Engineer: The target is a SnoaL-like protein from the Rhizobium/Agrobacterium group: MAYRQPQNLQVIRPVQVLPETIDDFFTALNDEDLAGVVRGFASDAVINDQMQELSGIEEIIGWAEQDIIGFHVRAAILDTRLRPSGAIVSAKITGDFNAPGLPEPLIMLFYFVLSDNLIDQLIILRSGV

The starting binder is a nanobody: EVQLLESGGGEVQPGGSLRLSCAASGFTISKSYMSWYRQAPGKQREWVSTIGPLGGTYYAESVKGRFTISRDNAKNTLYLQMSSLRAEDTAVYYCATNKGEGMIGGLTEPDYWGQGTLVTVKP

Co-folded model of the target and the binder:
């Protein structure tokens, strides 16, 4: 395991129980690192951002560049739930938008499915309806 | 060419009801965030309600419980059912969209607007 410290007798588990691939996705998103946002996806991965379906790495790059980096999106993780092949992450979302009528804070749910430590599917839904 | 055409406005007594329609062409409303706005005389335009592509509905506090947004995908038409109308609901009502389907579609201001339909609630 990448987090094991064989010669360290202190607590060796990470404080945050998020798979590294998913953690790297959010770190890259918050750093506006386009290559980092895309790096964790399998070449045939699918994103469902609400009704917008993006299939394969070329469409995912476009989405990351236009919708994530282009609006300076930030995600503050509020909760994570591990699943056998991924995780569900709830996060507070901010960025360069001003749509009225959104709840404050704006919470999105990110449903990750991993295969071979790559993101095979990502579903993004607005929390609360 | 995107077009939004509102109809169904008119005069109504306090406590009455009206249904507004917005016929859309040039895009598919079922995949878009669609919104209603209104502008009372001498006031800034204000947001009223939004329906998202997954069917989630959102309302300004001033209209919750009285207004219902809906759509008919086969007719490519957005609706606003207004009930328990009050004098302060008097305004020109606009439908609007940015045609967005993803998270950003629900988070950014509309690019396309209809011409509006007048609703007058008599004193």
């Amino acid at each position: 395991m990448a987090y094991r410290q064989p010669q360290n007798l202190q607590v060796i588990r990470p404080v945050q129980v998020l798979p590294e691939t998913i953690d790297d996705f959010f770190t890259a998103l918050n750093d506006e690192d386009l290559a980092g946002v895309v790096r964790g996806f399998a070449s045939d991965a699918v994103i469902n951002d609400q009704m917008q379906e993006l299939s394969g790495i070329e469409e995912i790059i476009g989405w990351a560049e236009q919708d994530i980096i282009g609006f300076h999106v930030r995600a503050a993780i509020l909760d994570t739930r591990l699943r056998p092949s991924g995780a569900i992450v709830s996060a507070k979302i901010t960025g360069d938008f001003n749509a009225p009528g959104l709840p404050e804070p704006l919470i999105m749910l990110f449903y990750f499915v991993l295969s071979d430590n790559l993101i095979d599917q990502l579903i993004i839904l607005r929390s609360g309806v | 060419e995107v077009q939004l055409l509102e109809s169904g406005g008119g005069e109504v007594q306090p406590g009455g009801s009206l249904r507004l329609s917005c016929a859309a062409s040039g895009f598919t409303i079922s995949k878009s965030y669609m919104s209603w706005y209104r502008q009372a005389p001498g006031k800034q335009r204000e947001w009223v309600s939004t329906i998202g592509p997954l069917g989630g509905t959102y309302y300004a506090e001033s209209v919750k419980g009285r207004f219902t947004i809906s759509r008919d995908n086969a007719k490519n038409t957005l609706y606003l059912q207004m009930s328990s109308l009050r004098a302060e609901d008097t305004a020109v009502y606009y439908c609007a969209t940015n045609k967005g389907e993803g998270m950003i579609g629900g988070l950014t201001e509309p690019d396309y607007w209809g011409q509006g339909t007048l609703v007058t609630v008599k004193p």

How does it sit on the target?

Analyst: All structures and effects on binding here are a prediction model's presumably reasonable guesses, not measurements. Numbering is sequential along each chain, with no antibody scheme.

CDR3 supplies most contacts. Its M103, I104, L107 and T108 cover a hydrophobic surface including target F71, F97, L102, L106 and M108, while its backbone hydrogen-bonds to target D49, N98 and A99. CDR1 reaches target Q50, CDR2 meets target M51 and R126, and framework Y37 and W47 rest against target P100.

Engineer: What does Y33W do in CDR1?

Analyst: It is predicted to be deleterious, so the start remains the running best. Tyrosine hydrogen-bonds to target Q50. Tryptophan is larger and lacks that hydroxyl, but this variant cannot be placed reliably, leaving the cause open.

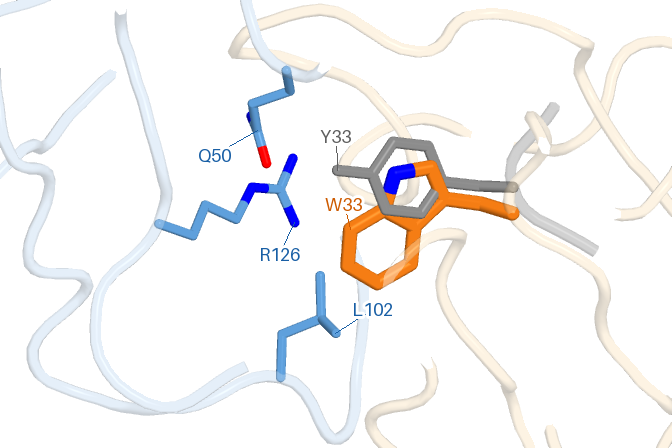
Y33W is shown with the old side chain gray, the new one orange, and target Q50, L102 and R126 blue. Only one of the repeated predictions is pictured each time, with dashes for its possible hydrogen bonds; the text follows the consensus of the predictions, so the two can differ.

Engineer: And G102S in CDR3?

Analyst: That variant is a poorer predicted binder and is dropped. Glycine skims target D49, Q50 and Q52. Serine yields no dependable complex, perhaps because the loop needs glycine's small size or backbone freedom.

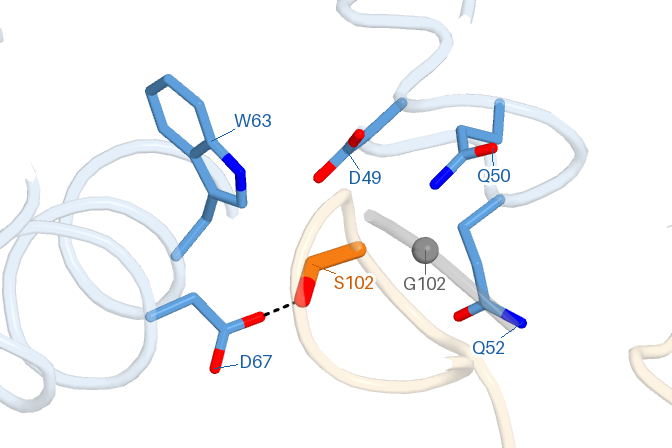
G102S is shown near target D49, Q50 and Q52.

Engineer: What about T108I together with E109Q?

Analyst: The pair is predicted to be deleterious and is left out. In CDR3, T108 lies against target F71, and E109 hydrogen-bonds to target N98. The new binding arrangement is uncertain, and neither mutation can be blamed individually.

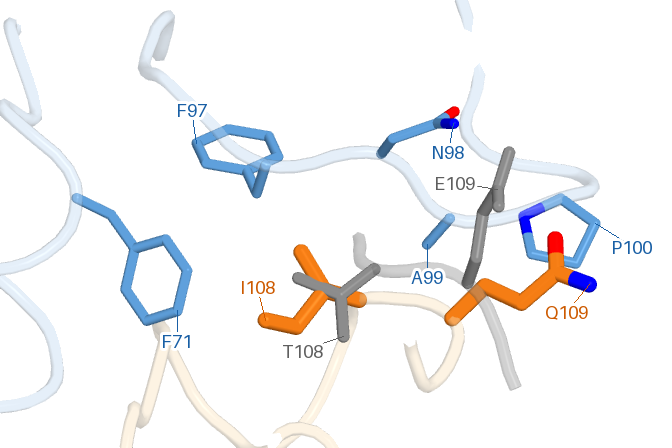
T108I and E109Q appear with target F71, F97 and N98.

Engineer: How does E101G fare?

Analyst: It is predicted to be neutral, so glutamate stays. This CDR3 side chain leans on target M51 and Q52, whereas glycine only grazes target D49, Q50 and Q52. Binder G102 gains a backbone hydrogen bond with target D49 and binder M103 reaches target V73, while binder Y58 leaves target R126. These changes may cancel out.

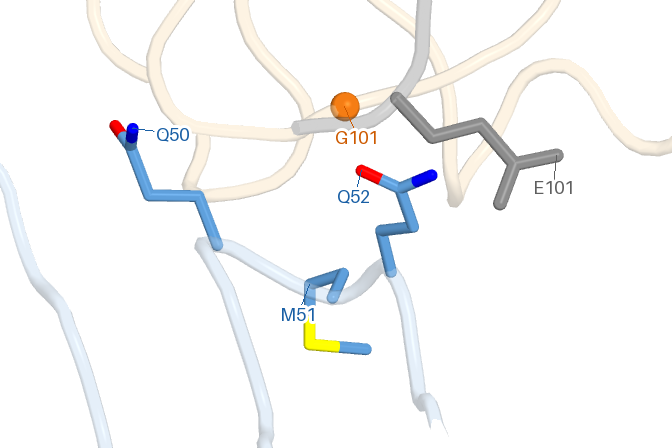
E101G is drawn beside target Q50, M51 and Q52.

Engineer: What if Y33W is combined with G56D?

Analyst: This variant is expected to be a far stronger binder and becomes the running best. Binder position 33 trades its hydrogen bond to target Q50 for contact with target R126, which binder Y58 releases. In CDR2, D56 meets target V129, where glycine had no steady partner. An indole can pair well with arginine, but Y33W alone was unfavorable and G56D is not seen alone, so the credit belongs to the pair.

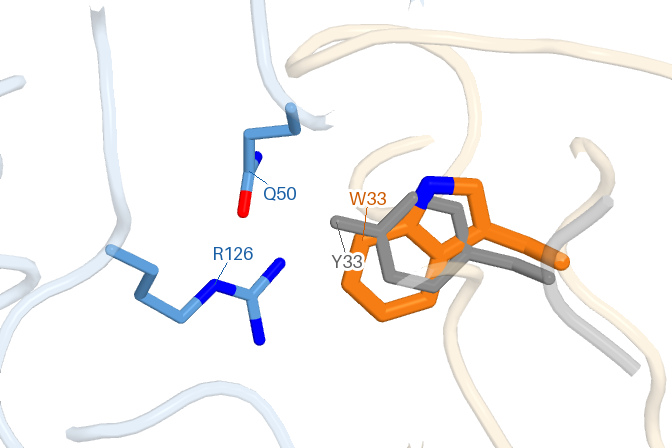
Y33W appears with target Q50 and R126.

Engineer: On that background, what does T108M do?

Analyst: It gives a poorer predicted binder, so threonine stays. Both side chains touch target F71. Binder L54, Y58 and M103 gain contacts with target Q50, R126 and I93, respectively, but binder E109 loses its backbone hydrogen bond to target N98. That loss may outweigh the extra packing.

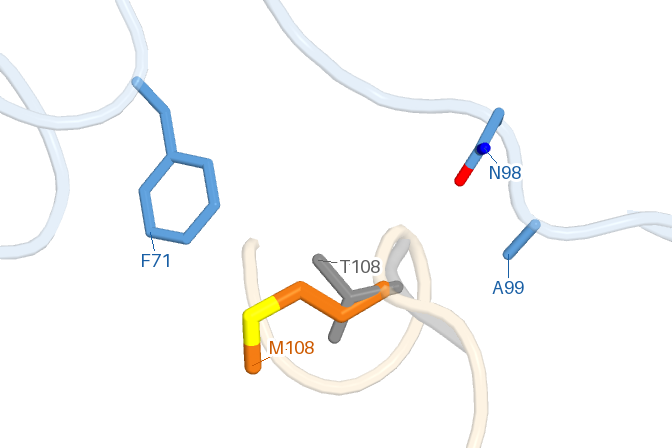
T108M is shown near target F71, N98 and A99.

Engineer: And L54V in CDR2?

Analyst: This mutation is predicted to be beneficial and joins the running best. Leucine contacts target M51; valine keeps that contact and adds target Q50 and V129. The shorter, branched side chain may let the loop settle closer.

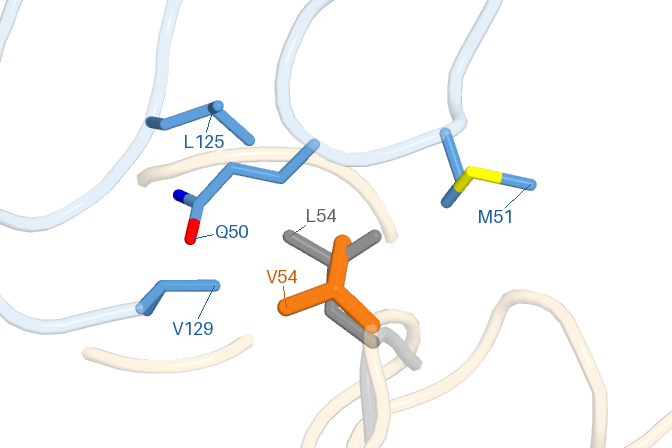
L54V is drawn with target Q50, M51, L125 and V129.

Engineer: What happens with M103F in CDR3?

Analyst: A weaker binder is expected, so methionine stays. Both residues hydrogen-bond through their backbone to target D49 and touch target V73 and M108. Phenylalanine adds packing against target D49 and I68, so the contacts do not explain the decline. A rigid ring may fit less comfortably than a flexible chain.

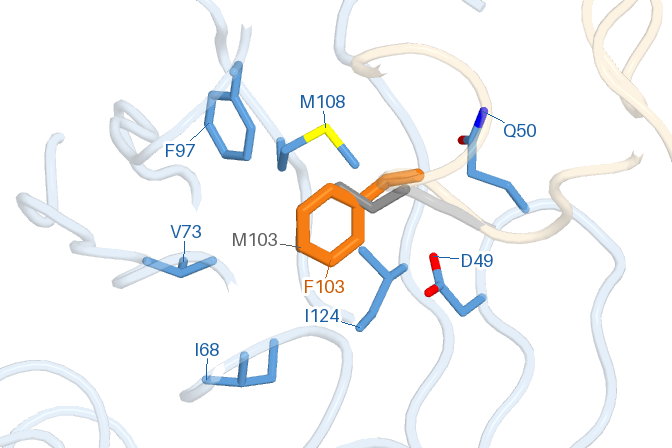
M103F appears among target D49, I68, V73 and M108.

Engineer: What about G102T?

Analyst: It is predicted to be strongly deleterious and is discarded. Glycine's light contact with target D49, Q50 and Q52 gives way to an unreliable placement. Together with the serine result, this suggests little tolerance for a side chain here.

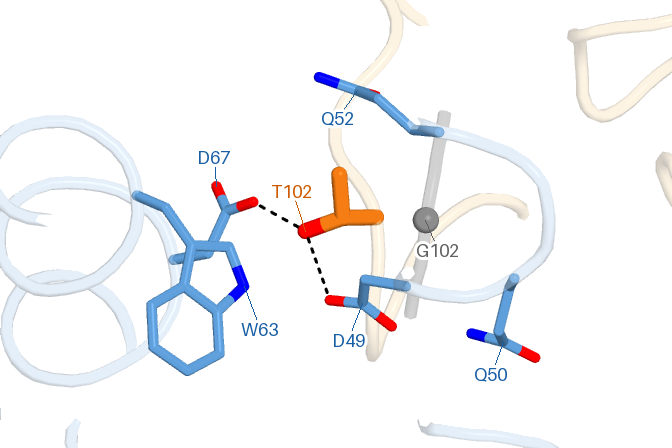
G102T is shown beside target D49, Q50, Q52 and W63.

Engineer: How does L107F compare?

Analyst: It makes a poorer predicted binder, so leucine stays. Phenylalanine preserves this CDR3 position's contacts with target F97, L102 and L106 and its backbone bonds with target N98 and A99, and adds target M108. However, binder W33 and G106 lose their hold on target R126, and binder M103 leaves target V73. The ring's bulk may displace its neighbors.

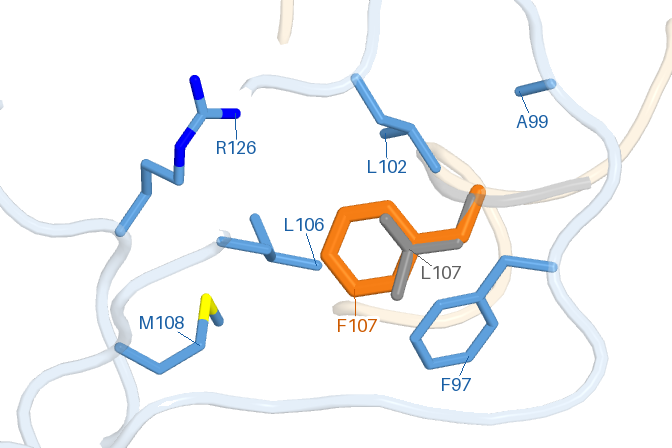
L107F is drawn among target F97, L102, L106 and M108.

Engineer: And E109T?

Analyst: The predicted effect is neutral, and glutamate is retained. Either residue rests against target N98 and hydrogen-bonds to it through the backbone, suggesting that the negative charge matters little.

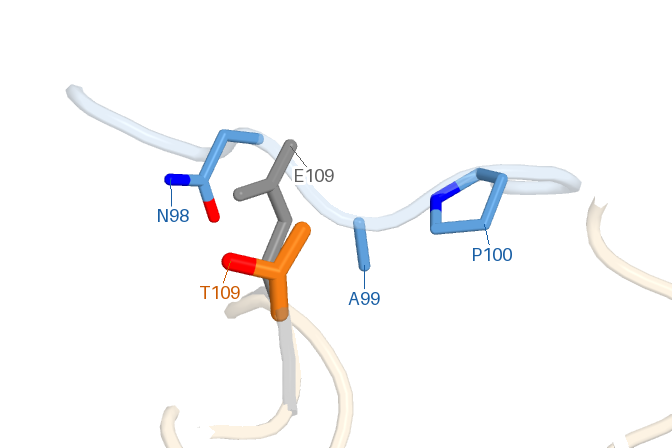
E109T appears beside target N98, A99 and P100.

Engineer: What does I29F do in CDR1?

Analyst: The variant is a better predicted binder and becomes the running best. Neither residue steadily touches the target, and binder M103 loses contact with target V73, so the interface offers no explanation. An effect on CDR1's own shape is possible.

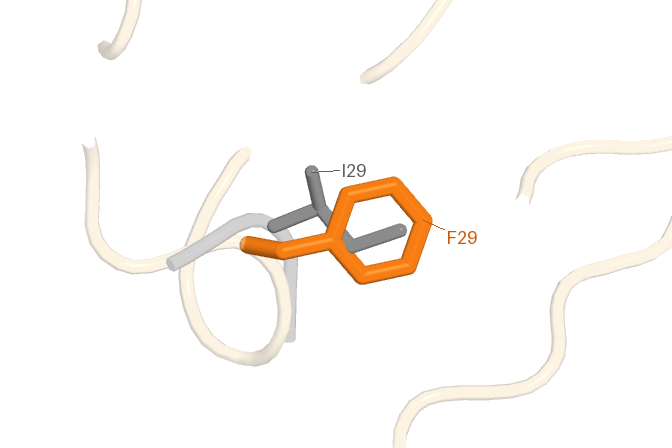
I29F is shown with no target residue close enough to draw.

Engineer: With F29 in place, how does M103F fare?

Analyst: It is again predicted to be deleterious and is not kept. The backbone bond to target D49 and contact with target M108 persist, while the ring adds packing against target D49, I68 and V73. Touching more of the target need not mean fitting it better.

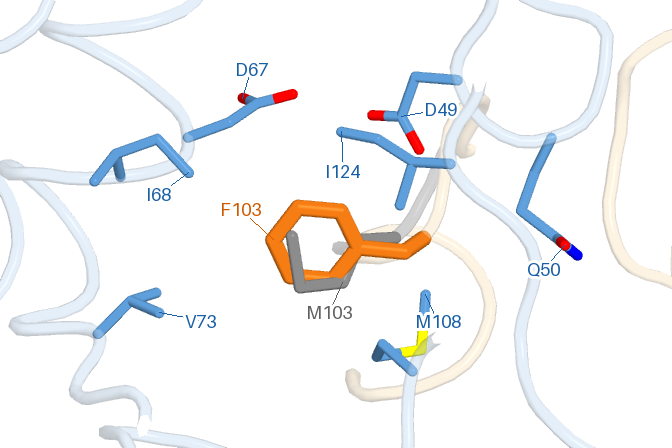
M103F is drawn with target D49, I68, V73 and M108.

Engineer: And M103H?

Analyst: That variant is expected to be a far weaker binder, so methionine remains. Methionine's contacts with target D49 and M108 have no reliably modelled counterpart. Histidine is both rigid and polar, which may suit this largely hydrophobic spot poorly.

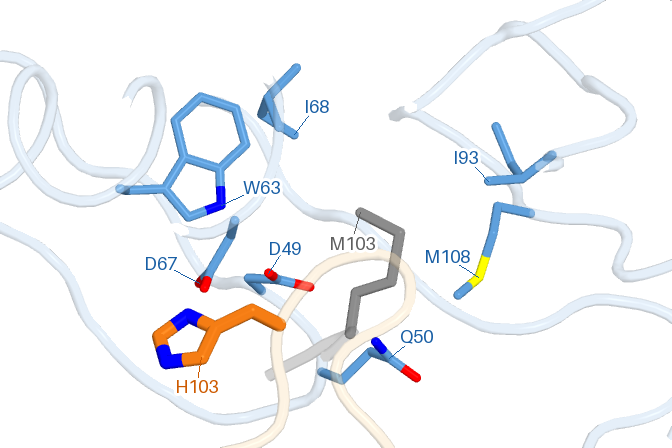
M103H appears among target D49, I68, I93 and M108.

Engineer: What about L107M?

Analyst: It is predicted to be neutral, leaving the running best unchanged. Methionine keeps the backbone bonds with target N98 and A99 and the contacts with target F97 and L106. It loses target L102, while binder M103 regains target V73. A flexible hydrophobic chain seems an adequate substitute.

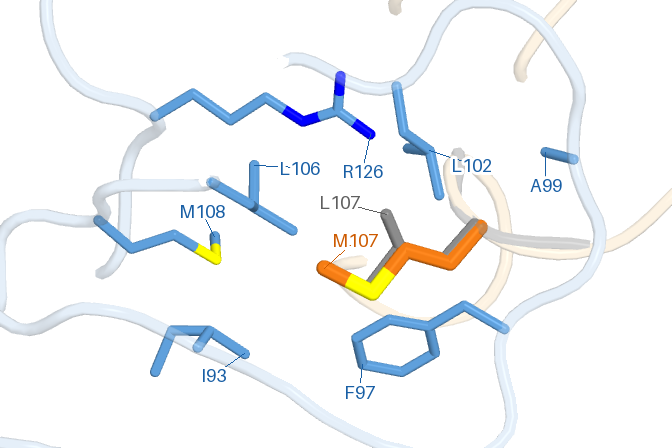
L107M is shown near target F97, L102 and L106.

Engineer: What does G106Y do in CDR3?

Analyst: It gives a much poorer predicted binder and is dropped. Glycine's backbone hydrogen-bonds to target R126. Tyrosine also bonds to that arginine and lies against it and target L102, P103 and L106. But binder W33 loses target R126 and binder V54 loses target Q50, suggesting that the added bulk disturbs the other loops.

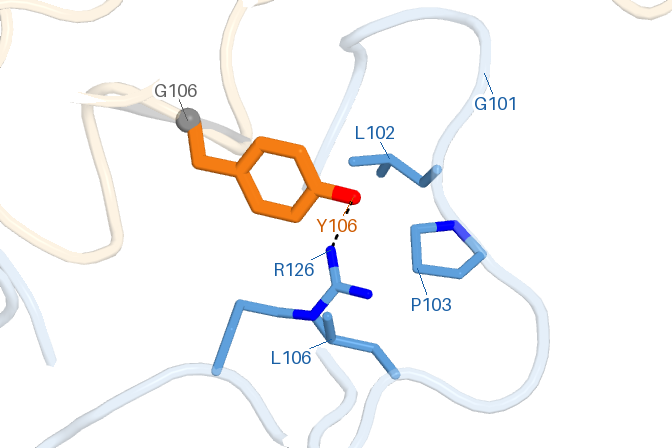
G106Y is drawn with target L102, P103, L106 and R126.

Engineer: Which design is best overall?

Analyst: The variant carrying I29F, Y33W, L54V and G56D has a confidently modelled interface and is expected to be a far stronger binder than the start. Its sequence is: EVQLLESGGGEVQPGGSLRLSCAASGFTFSKSWMSWYRQAPGKQREWVSTIGPVGDTYYAESVKGRFTISRDNAKNTLYLQMSSLRAEDTAVYYCATNKGEGMIGGLTEPDYWGQGTLVTVKP

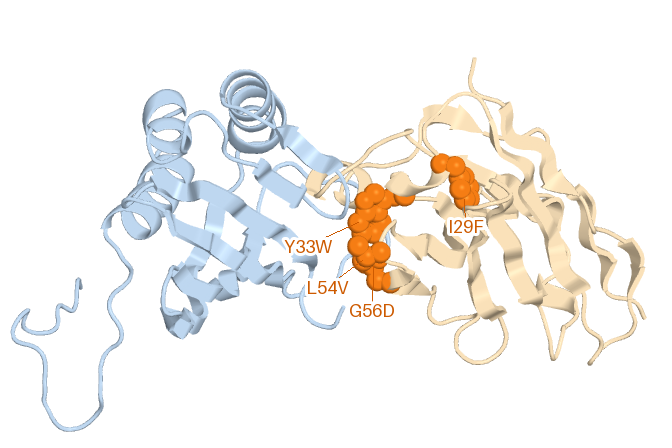
The final complex shows the target in pale blue and the binder in pale orange, with side chains that differ from the start as orange spheres.

Engineer: What does this target want from a binder?

Analyst: The predictions favor a CDR3 that combines hydrophobic packing with backbone hydrogen bonds. Binder M103 bonds to target D49, G106 to target R126, L107 to target N98 and A99, and E109 to target N98, while binder I104 and T108 cover target F71. Among the residues compared, the binder does best with methionine at 103, leucine or methionine at 107, threonine at 108, and glycine at 102 and 106. Position 101 tolerates glycine, and 109 tolerates threonine.

Around that loop, the predictions favor binder W33 and D56 together, against target R126 and V129, a compact valine at 54 beside target Q50 and M51, and phenylalanine at 29, away from the interface. Binder Y37 and W47 cover target P100, and binder Y58 hydrogen-bonds to target R126. The predictions disfavor adding side chains at binder 102 or 106, rings at 103 or 107, and methionine at 108, even where the larger residue brings new contacts.